# Fitting a nanobody to a LuxR-family regulator from Spirosoma

The surface this nanobody covers is mostly helical, with small hydrophobic side chains lying among polar and charged ones. It belongs to a LuxR-family transcriptional regulator from Spirosoma, and the sequence may represent just one domain. All structures and outcomes here are computed predictions, with no measured affinities behind them.

Target: MQPDLSILSLQQKDIMRLLAKGLTDAAIATRLSLSVAVVLAHKQQMVDKLGLTDMAELTRISANVYL

Starting nanobody: QVQLVESGGGLVQAGGSLRLSCAVSGRISSIAVMGWFRQAPGKEREFVAGIDWRDDSTYVADSAKGRFTISRDNAKNSVYLQMDSLKPEDTALYYCAAFVPRYGRSSPGTTYEAYWGQGTQVTVSS

Computed backbone of the complex, before any changes:
């Protein structure tokens, strides 16, 4: 079943794409000019919005969607 | 591995102040980031404020900018949320969260495990 990405913000989709490429949260923060705290807050919100169990599942789904 | 206990919630009139506390125990040295989140009934849990454990840099969500301040006290292993100029829209269950890197994966894609307290209720009356 494909996740519904329309409920994610553009920045959240950018984070998801970078997760799929294997970037660390620190690297994502640097790339997007955010703090690590903000990146983690976005990831938790994506977990909640997509009905996922945890951030590890978010990373796995990101890879399936974008790679 | 990390236990979090929130306190300091309560009933307060609009314009008032509260200070929330989060006592942290367990494997505290493994924490990378701590934050405060809130959830009103029927709404998604939203980010309020965060603090990077390594350099103490802080971040506050736009809805709380200028009104809320996050801080920590290393001697007491505690994180605080000072909430000033409270509005009825701030009414929610407030959660403390700790984000801990997961070991056992050697890939560049570091994941984090989130630990949550049970929450403390903040109710702001008009």
């Amino acid at each position: 079943m494909q996740p519904d990405l329309s409920i994610l913000s553009l920045q959240q989709k950018d984070i998801m794409r970078l997760l799929a490429k294997g970037l660390t949260d620190a690297a994502i923060a640097t790339r997007l000019s955010l703090s690590v705290a903000v990146v983690l807050a976005h990831k938790q919100q994506m977990v909640d919005k997509l009905g996922l169990t945890d951030m590890a599942e978010l990373t796995r789904i990101s890879a399936n969607v974008y790679l | 591995q990390v236990q979090l206990v929130e306190s300091g919630g309560g009933l307060v009139q609009a314009g008032g102040s509260l200070r929330l506390s989060c006592a942290v125990s367990g494997r505290i040295s493994s924490i990378a980031v701590m934050g405060w989140f809130r959830q009103a009934p029927g709404k998604e849990r939203e980010f309020v404020a965060g603090i990077d454990w390594r350099d103490d840099s802080t971040y506050v969500a736009d809805s709380a900018k200028g009104r809320f301040t996050i801080s920590r006290d290393n001697a007491k292993n505690s994180v605080y949320l000072q909430m000033d100029s409270l509005k009825p829209e701030d009414t929610a269950l407030y959660y403390c969260a700790a984000f801990v890197p997961r070991y056992g994966r050697s890939s560049p894609g570091t994941t984090y495990e989130a630990y949550w307290g049970q929450g403390t209720q903040v109710t702001v009356s008009s």

Numbering runs sequentially along each chain rather than following an antibody scheme.

At the start, the binder's V33, Y59, F99 and Y112, from its CDR loops, cover a patch that includes target A37, V38, L40 and M55. On the framework, F37 and W116 rest against target Q44, and R45 forms a salt bridge with target D48. Each round makes replacements in the binder and compares the result with the reference, the best design so far.

## Round 1: G104D + Y112H

What happens when CDR3 gains an aspartate and trades a tyrosine for histidine? The pair is expected to enhance affinity and enters the reference.

G104 had no stable contact, whereas D104 forms a salt bridge with target R60. H112 keeps the tyrosine's packing on target D25 and L40 and adds a hydrogen bond to D25. Elsewhere, binder S106 hydrogen-bonds to R60 and F99 reaches target Q44, while Y59 leaves target S35 and A37. Both replacements suit their charged partners, so neither can claim the credit alone.

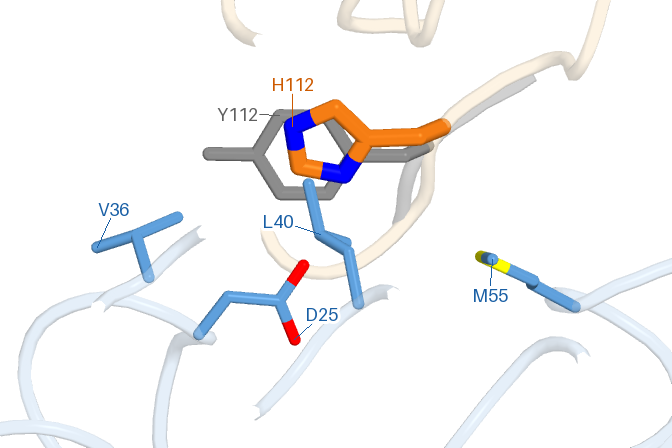
Y112H is shown with the old side chain in gray, the new one in orange, and target D25, V36, L40 and M55 in blue. Dashes in these pictures mark polar contacts in a single prediction; the description keeps to bonds found in a majority of the models.

## Round 2: V33L

How does a longer side chain fare in CDR1? V33L scores below the reference, so valine stays.

Both residues pack against target A37 and L40, so the extra carbon finds no new partner, and binder S106 loses its hydrogen bond to target R60. The patch may simply fit the shorter valine better.

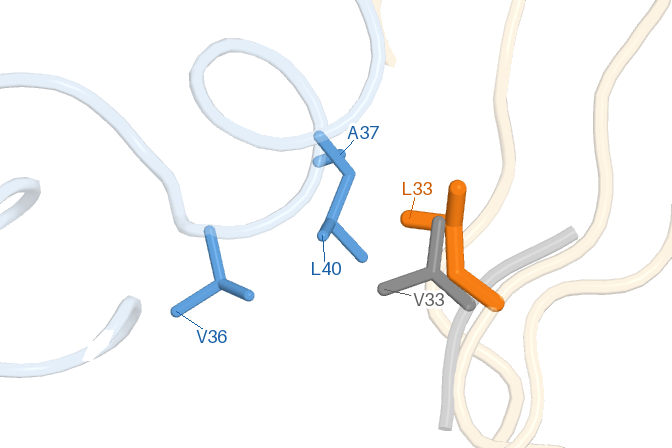
V33L is shown beside target V36, A37 and L40.

## Round 3: I51V + S107N

What about a smaller residue in CDR2 and an amide in CDR3? The pair is predicted to be tolerated, but is not adopted.

I51 only grazed target A37, and valine has no lasting contact. N107 gives up serine's hydrogen bond to the backbone of target A56 and its packing on T59. The bond from binder S106 to target R60 also goes, so these interactions appear dispensable.

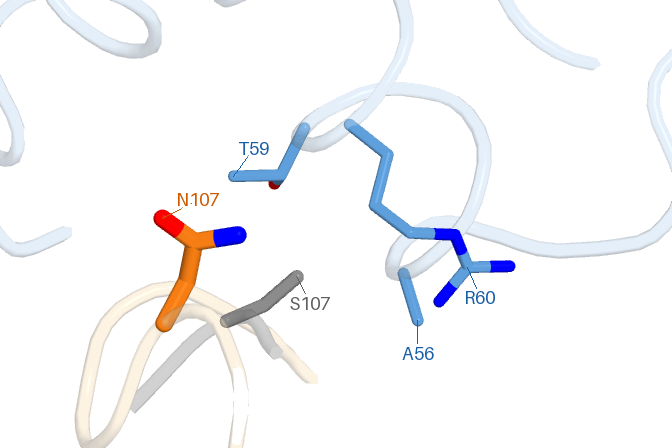
S107N is shown near target A56, T59 and R60.

## Round 4: R102V + P108G

What follows from replacing an arginine and a proline in CDR3? The design ranks better and becomes the reference.

Neither position holds a steady contact before or after, but binder T111 gains a hydrogen bond to target K43. Glycine's flexibility or the loss of a positive charge may let the loop settle differently, though the two effects cannot be separated.

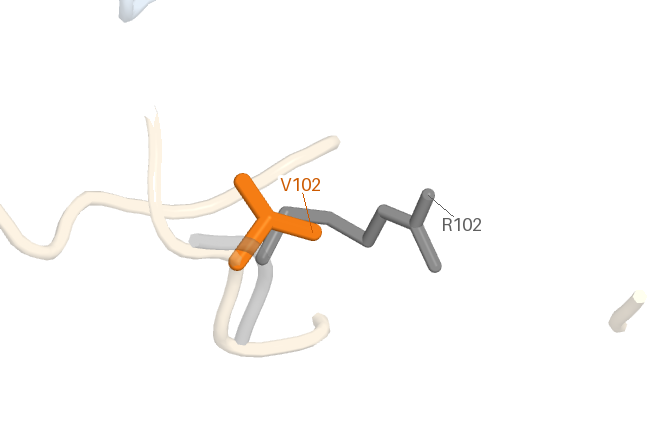
R102V is shown with no target residue close enough to draw.

## Round 5: F99Y

What does one added hydroxyl do in CDR3? F99Y is expected to reduce affinity, and phenylalanine remains.

Tyrosine still packs on target L40 and M55 and even hydrogen-bonds to Q44. That bond may not repay the cost of taking a hydroxyl out of water beside hydrophobic residues.

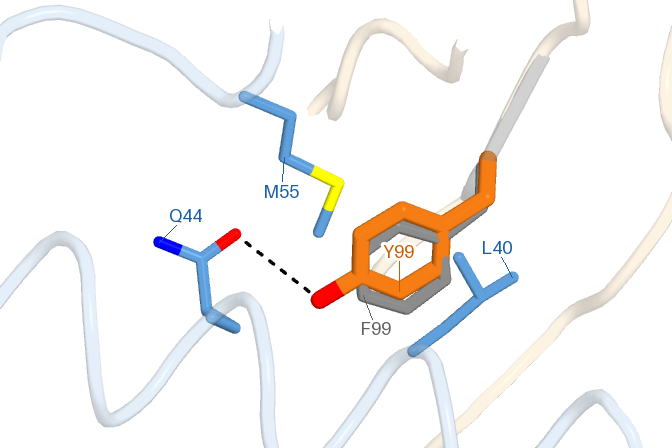
F99Y is shown among target L40, Q44 and M55.

## Round 6: S106V

And if a CDR3 serine becomes valine? S106V is predicted to be advantageous and is carried forward.

Serine hydrogen-bonded to target R60, while valine packs against it. Arginine has a hydrocarbon stem as well as a charged tip, and covering it is plausibly worth more than an exposed hydrogen bond.

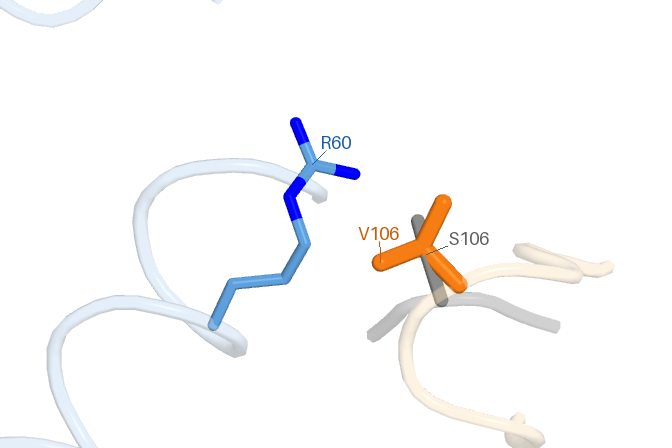
S106V is shown next to target R60.

## Round 7: D52V

How does swapping an acid for valine in CDR2 turn out? D52V scores above the reference and joins it.

The aspartate had no consistent partner, but valine packs against target V36. The gain probably comes from putting a nonpolar group, instead of a charge, beside a hydrophobic side chain.

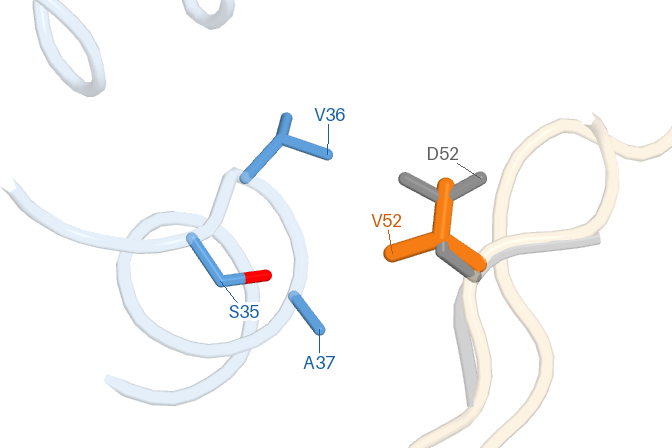
D52V is shown near target S35, V36 and A37.

## Round 8: R54S + R105P

Does removing an arginine from both CDR2 and CDR3 matter? The pair ranks level with the reference and is set aside.

Neither the arginines nor their replacements engage the target steadily, which suggests these side chains contribute little to the interface.

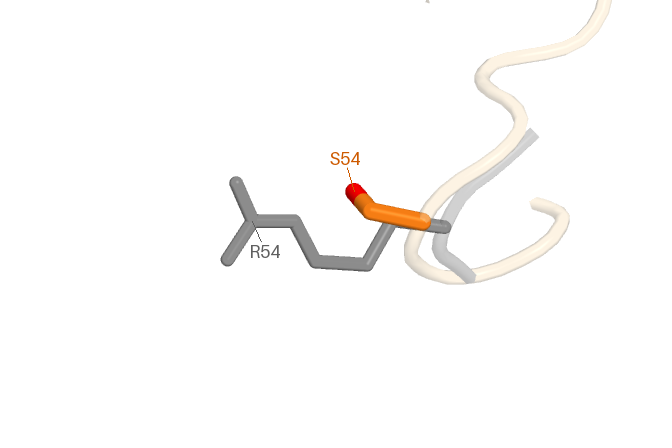
R54S is shown with no target residue within drawing range.

## Round 9: S107T + G109V

What comes of two branched side chains in CDR3? They are predicted to be tolerated, and the reference is unchanged.

In this reference, S107 only brushes target T59 and R60, whereas threonine packs on both. V109 skims target G22 and L23, where glycine had no firm contact. These additions may be too peripheral to matter.

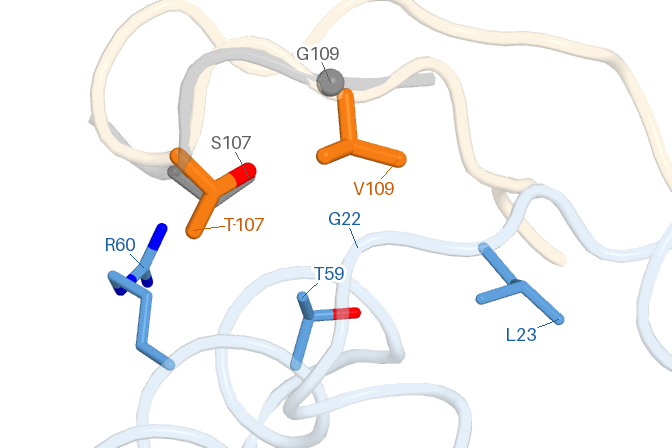
S107T + G109V is shown with target G22, L23, T59 and R60.

## Round 10: M34V

What if the CDR1 methionine is shortened? M34V scores about the same and is not kept.

Unlike binder V33 next door, neither residue at position 34 stays in touch with the target, which fits the neutral result.

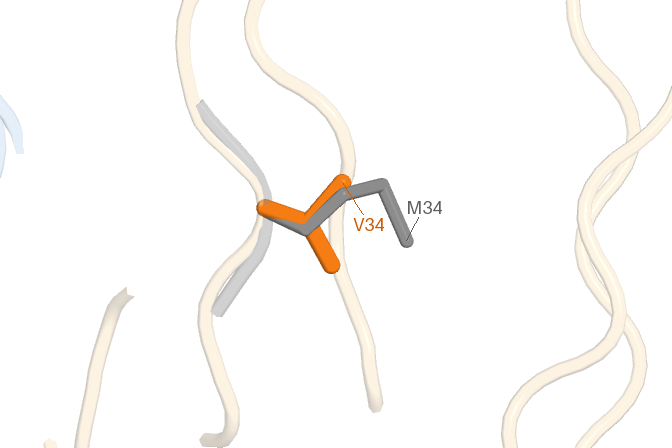
M34V is shown with no target residue near enough to include.

## Round 11: T110G

What is the effect of removing a threonine side chain from CDR3? T110G ranks worse, so threonine is retained.

T110 lightly touched target T24. Glycine instead makes a backbone-to-backbone hydrogen bond with target D25, but binder T111 stops packing on target A56. The loop may shift toward one partner at the expense of another.

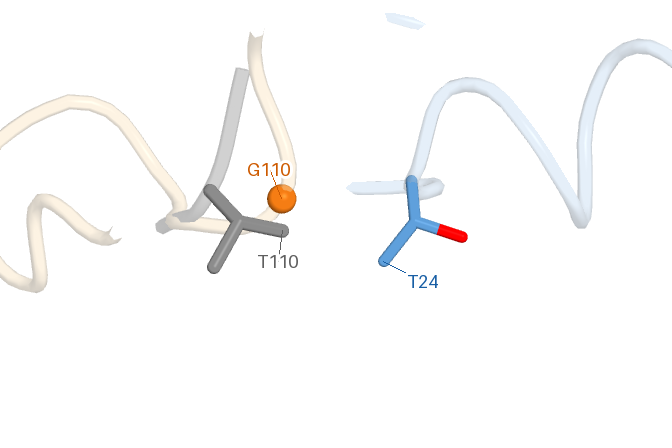
T110G is shown beside target T24.

## Round 12: F99W + T111Y

How do two larger aromatics fare in CDR3? The pair is predicted to be severely damaging and is dropped.

W99 keeps target L40 but loses phenylalanine's contacts with Q44 and M55. Y111 still packs on target A56 but lacks threonine's hydrogen bond to K43. Binder D104 also leaves A56, and both D104 and V106 lose target R60. The added bulk probably displaces the loop, although either replacement could be responsible.

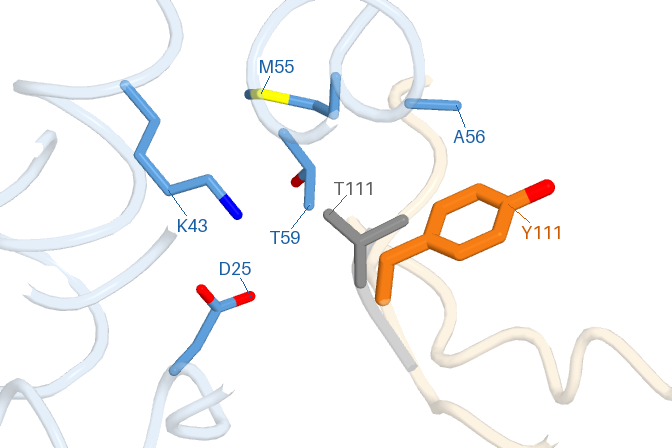
T111Y is shown with target D25, K43, M55, A56 and T59.

## Round 13: R105P

What does this CDR3 proline do alone? R105P ranks alongside the reference, which keeps its arginine.

Neither residue has a stable target partner, and the loop seems to accept proline's restricted backbone here.

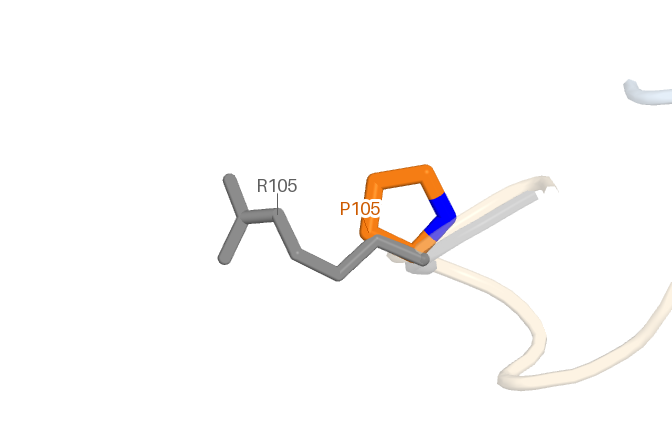
R105P is shown with no target residue close enough to appear.

## Round 14: I28T + S107T

What about a threonine in both CDR1 and CDR3? The pair is expected to leave affinity about the same and is not adopted.

Position 28 makes no regular contact with either side chain. T107 again turns serine's glancing touch on target T59 and R60 into packing, with no evident benefit.

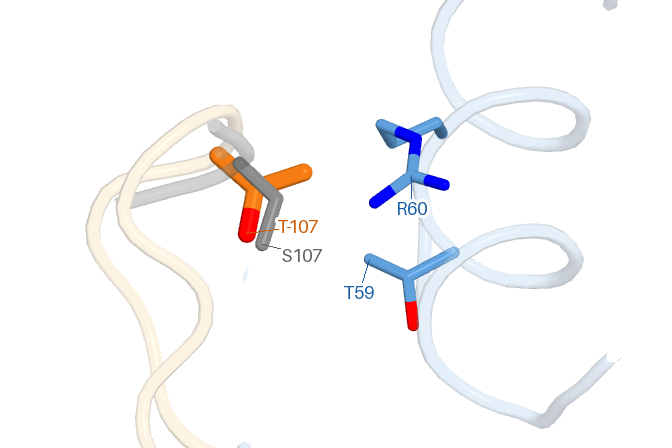
S107T is shown beside target T59 and R60.

## Round 15: V106W

How does a much larger hydrophobic residue fare at this CDR3 position? V106W scores below the reference, and valine stays.

Both side chains pack on target R60, so the contacts do not explain the drop. With serine also ranking worse, the site seems to prefer a compact nonpolar group.

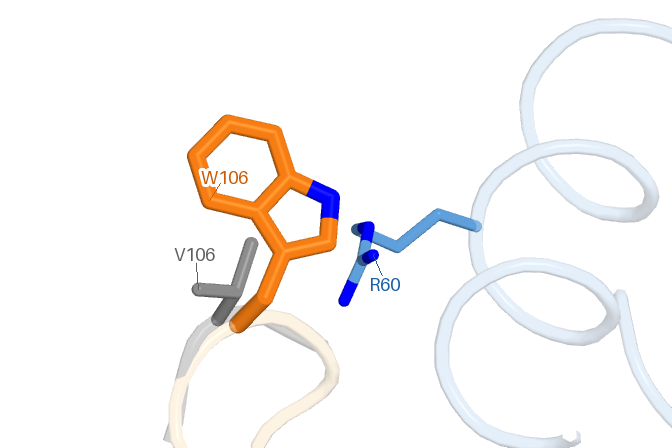
V106W is shown next to target R60.

## Round 16: S107T

What does this CDR3 threonine do by itself? S107T is predicted to be tolerated, and the reference keeps serine.

Its added methyl again comes with closer packing on target T59 and R60. With no other replacement to mask an effect, that contact appears to be worth little.

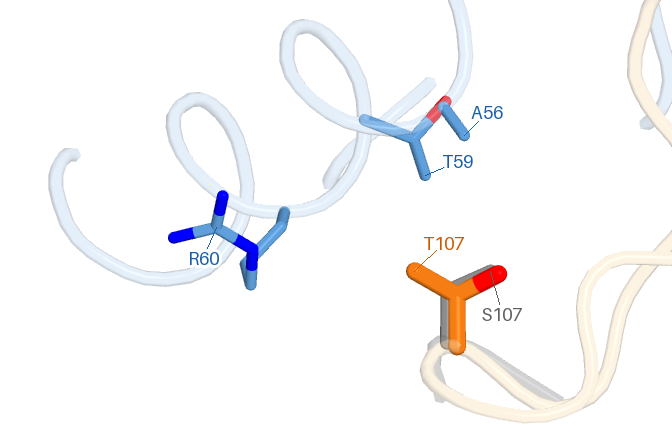
S107T is shown near target A56, T59 and R60.

## Round 17: V106S + H112Y

What happens when two CDR3 positions return to their starting residues? The design ranks far worse and is discarded.

S106 hardly reaches target R60, where valine packed. Y112 still lies against target D25 and L40 but lacks histidine's hydrogen bond to D25. Binder F37 also loses target Q44, and binder T111 loses target K43 and A56. Round 6 already favored valine over serine, but histidine's own share remains unresolved.

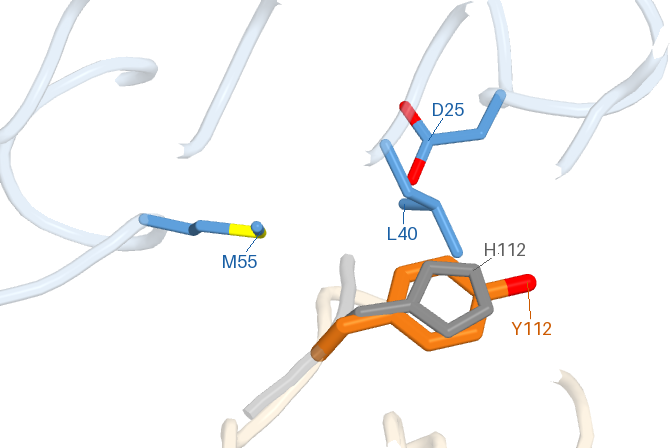
H112Y is shown with target D25, L40 and M55.

## The resulting design

The best design overall comes from round 7 and carries D52V + R102V + G104D + S106V + P108G + Y112H. It ranks far better than the starting nanobody, and its interface is predicted with confidence.

Final nanobody: QVQLVESGGGLVQAGGSLRLSCAVSGRISSIAVMGWFRQAPGKEREFVAGIVWRDDSTYVADSAKGRFTISRDNAKNSVYLQMDSLKPEDTALYYCAAFVPVYDRVSGGTTHEAYWGQGTQVTVSS

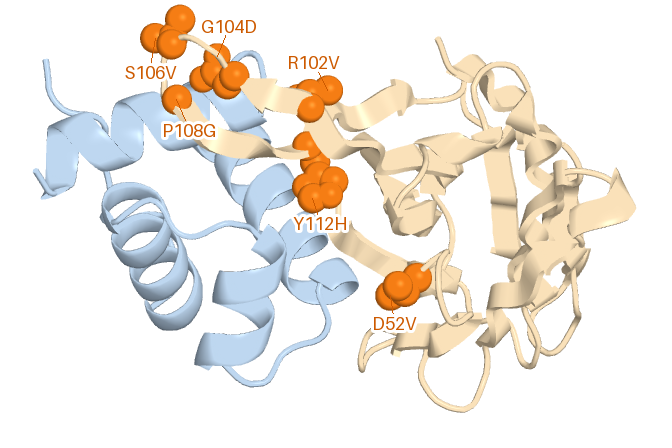
The whole complex is shown with the target in pale blue, the binder in pale orange and the replaced side chains as orange spheres.

## What this target wants from a binder

The predictions favor closely fitting nonpolar side chains over the target's hydrophobic patch: binder V33 on target A37 and L40, V52 on target V36, and F99 on target L40, Q44 and M55. At target R60, they favor a compact valine at binder position 106, alongside the salt bridge from D104.

The favored design also offers hydrogen bonds from binder H112 to target D25 and from T111 to target K43, though neither is tested alone. Binder Y59 and the framework's F37, E44, R45, F47 and W116 complete the interface and are never varied.

The models disfavor leucine at binder position 33, tyrosine at 99, tryptophan at 106, glycine at 110 and, most strongly among the enlargements, F99W + T111Y. The replacements tried at 28, 34, 51, 54, 105, 107 and 109 make little difference. On this surface, snug packing and a well-seated CDR3 appear to count for more than extra bulk or one more hydrogen bond.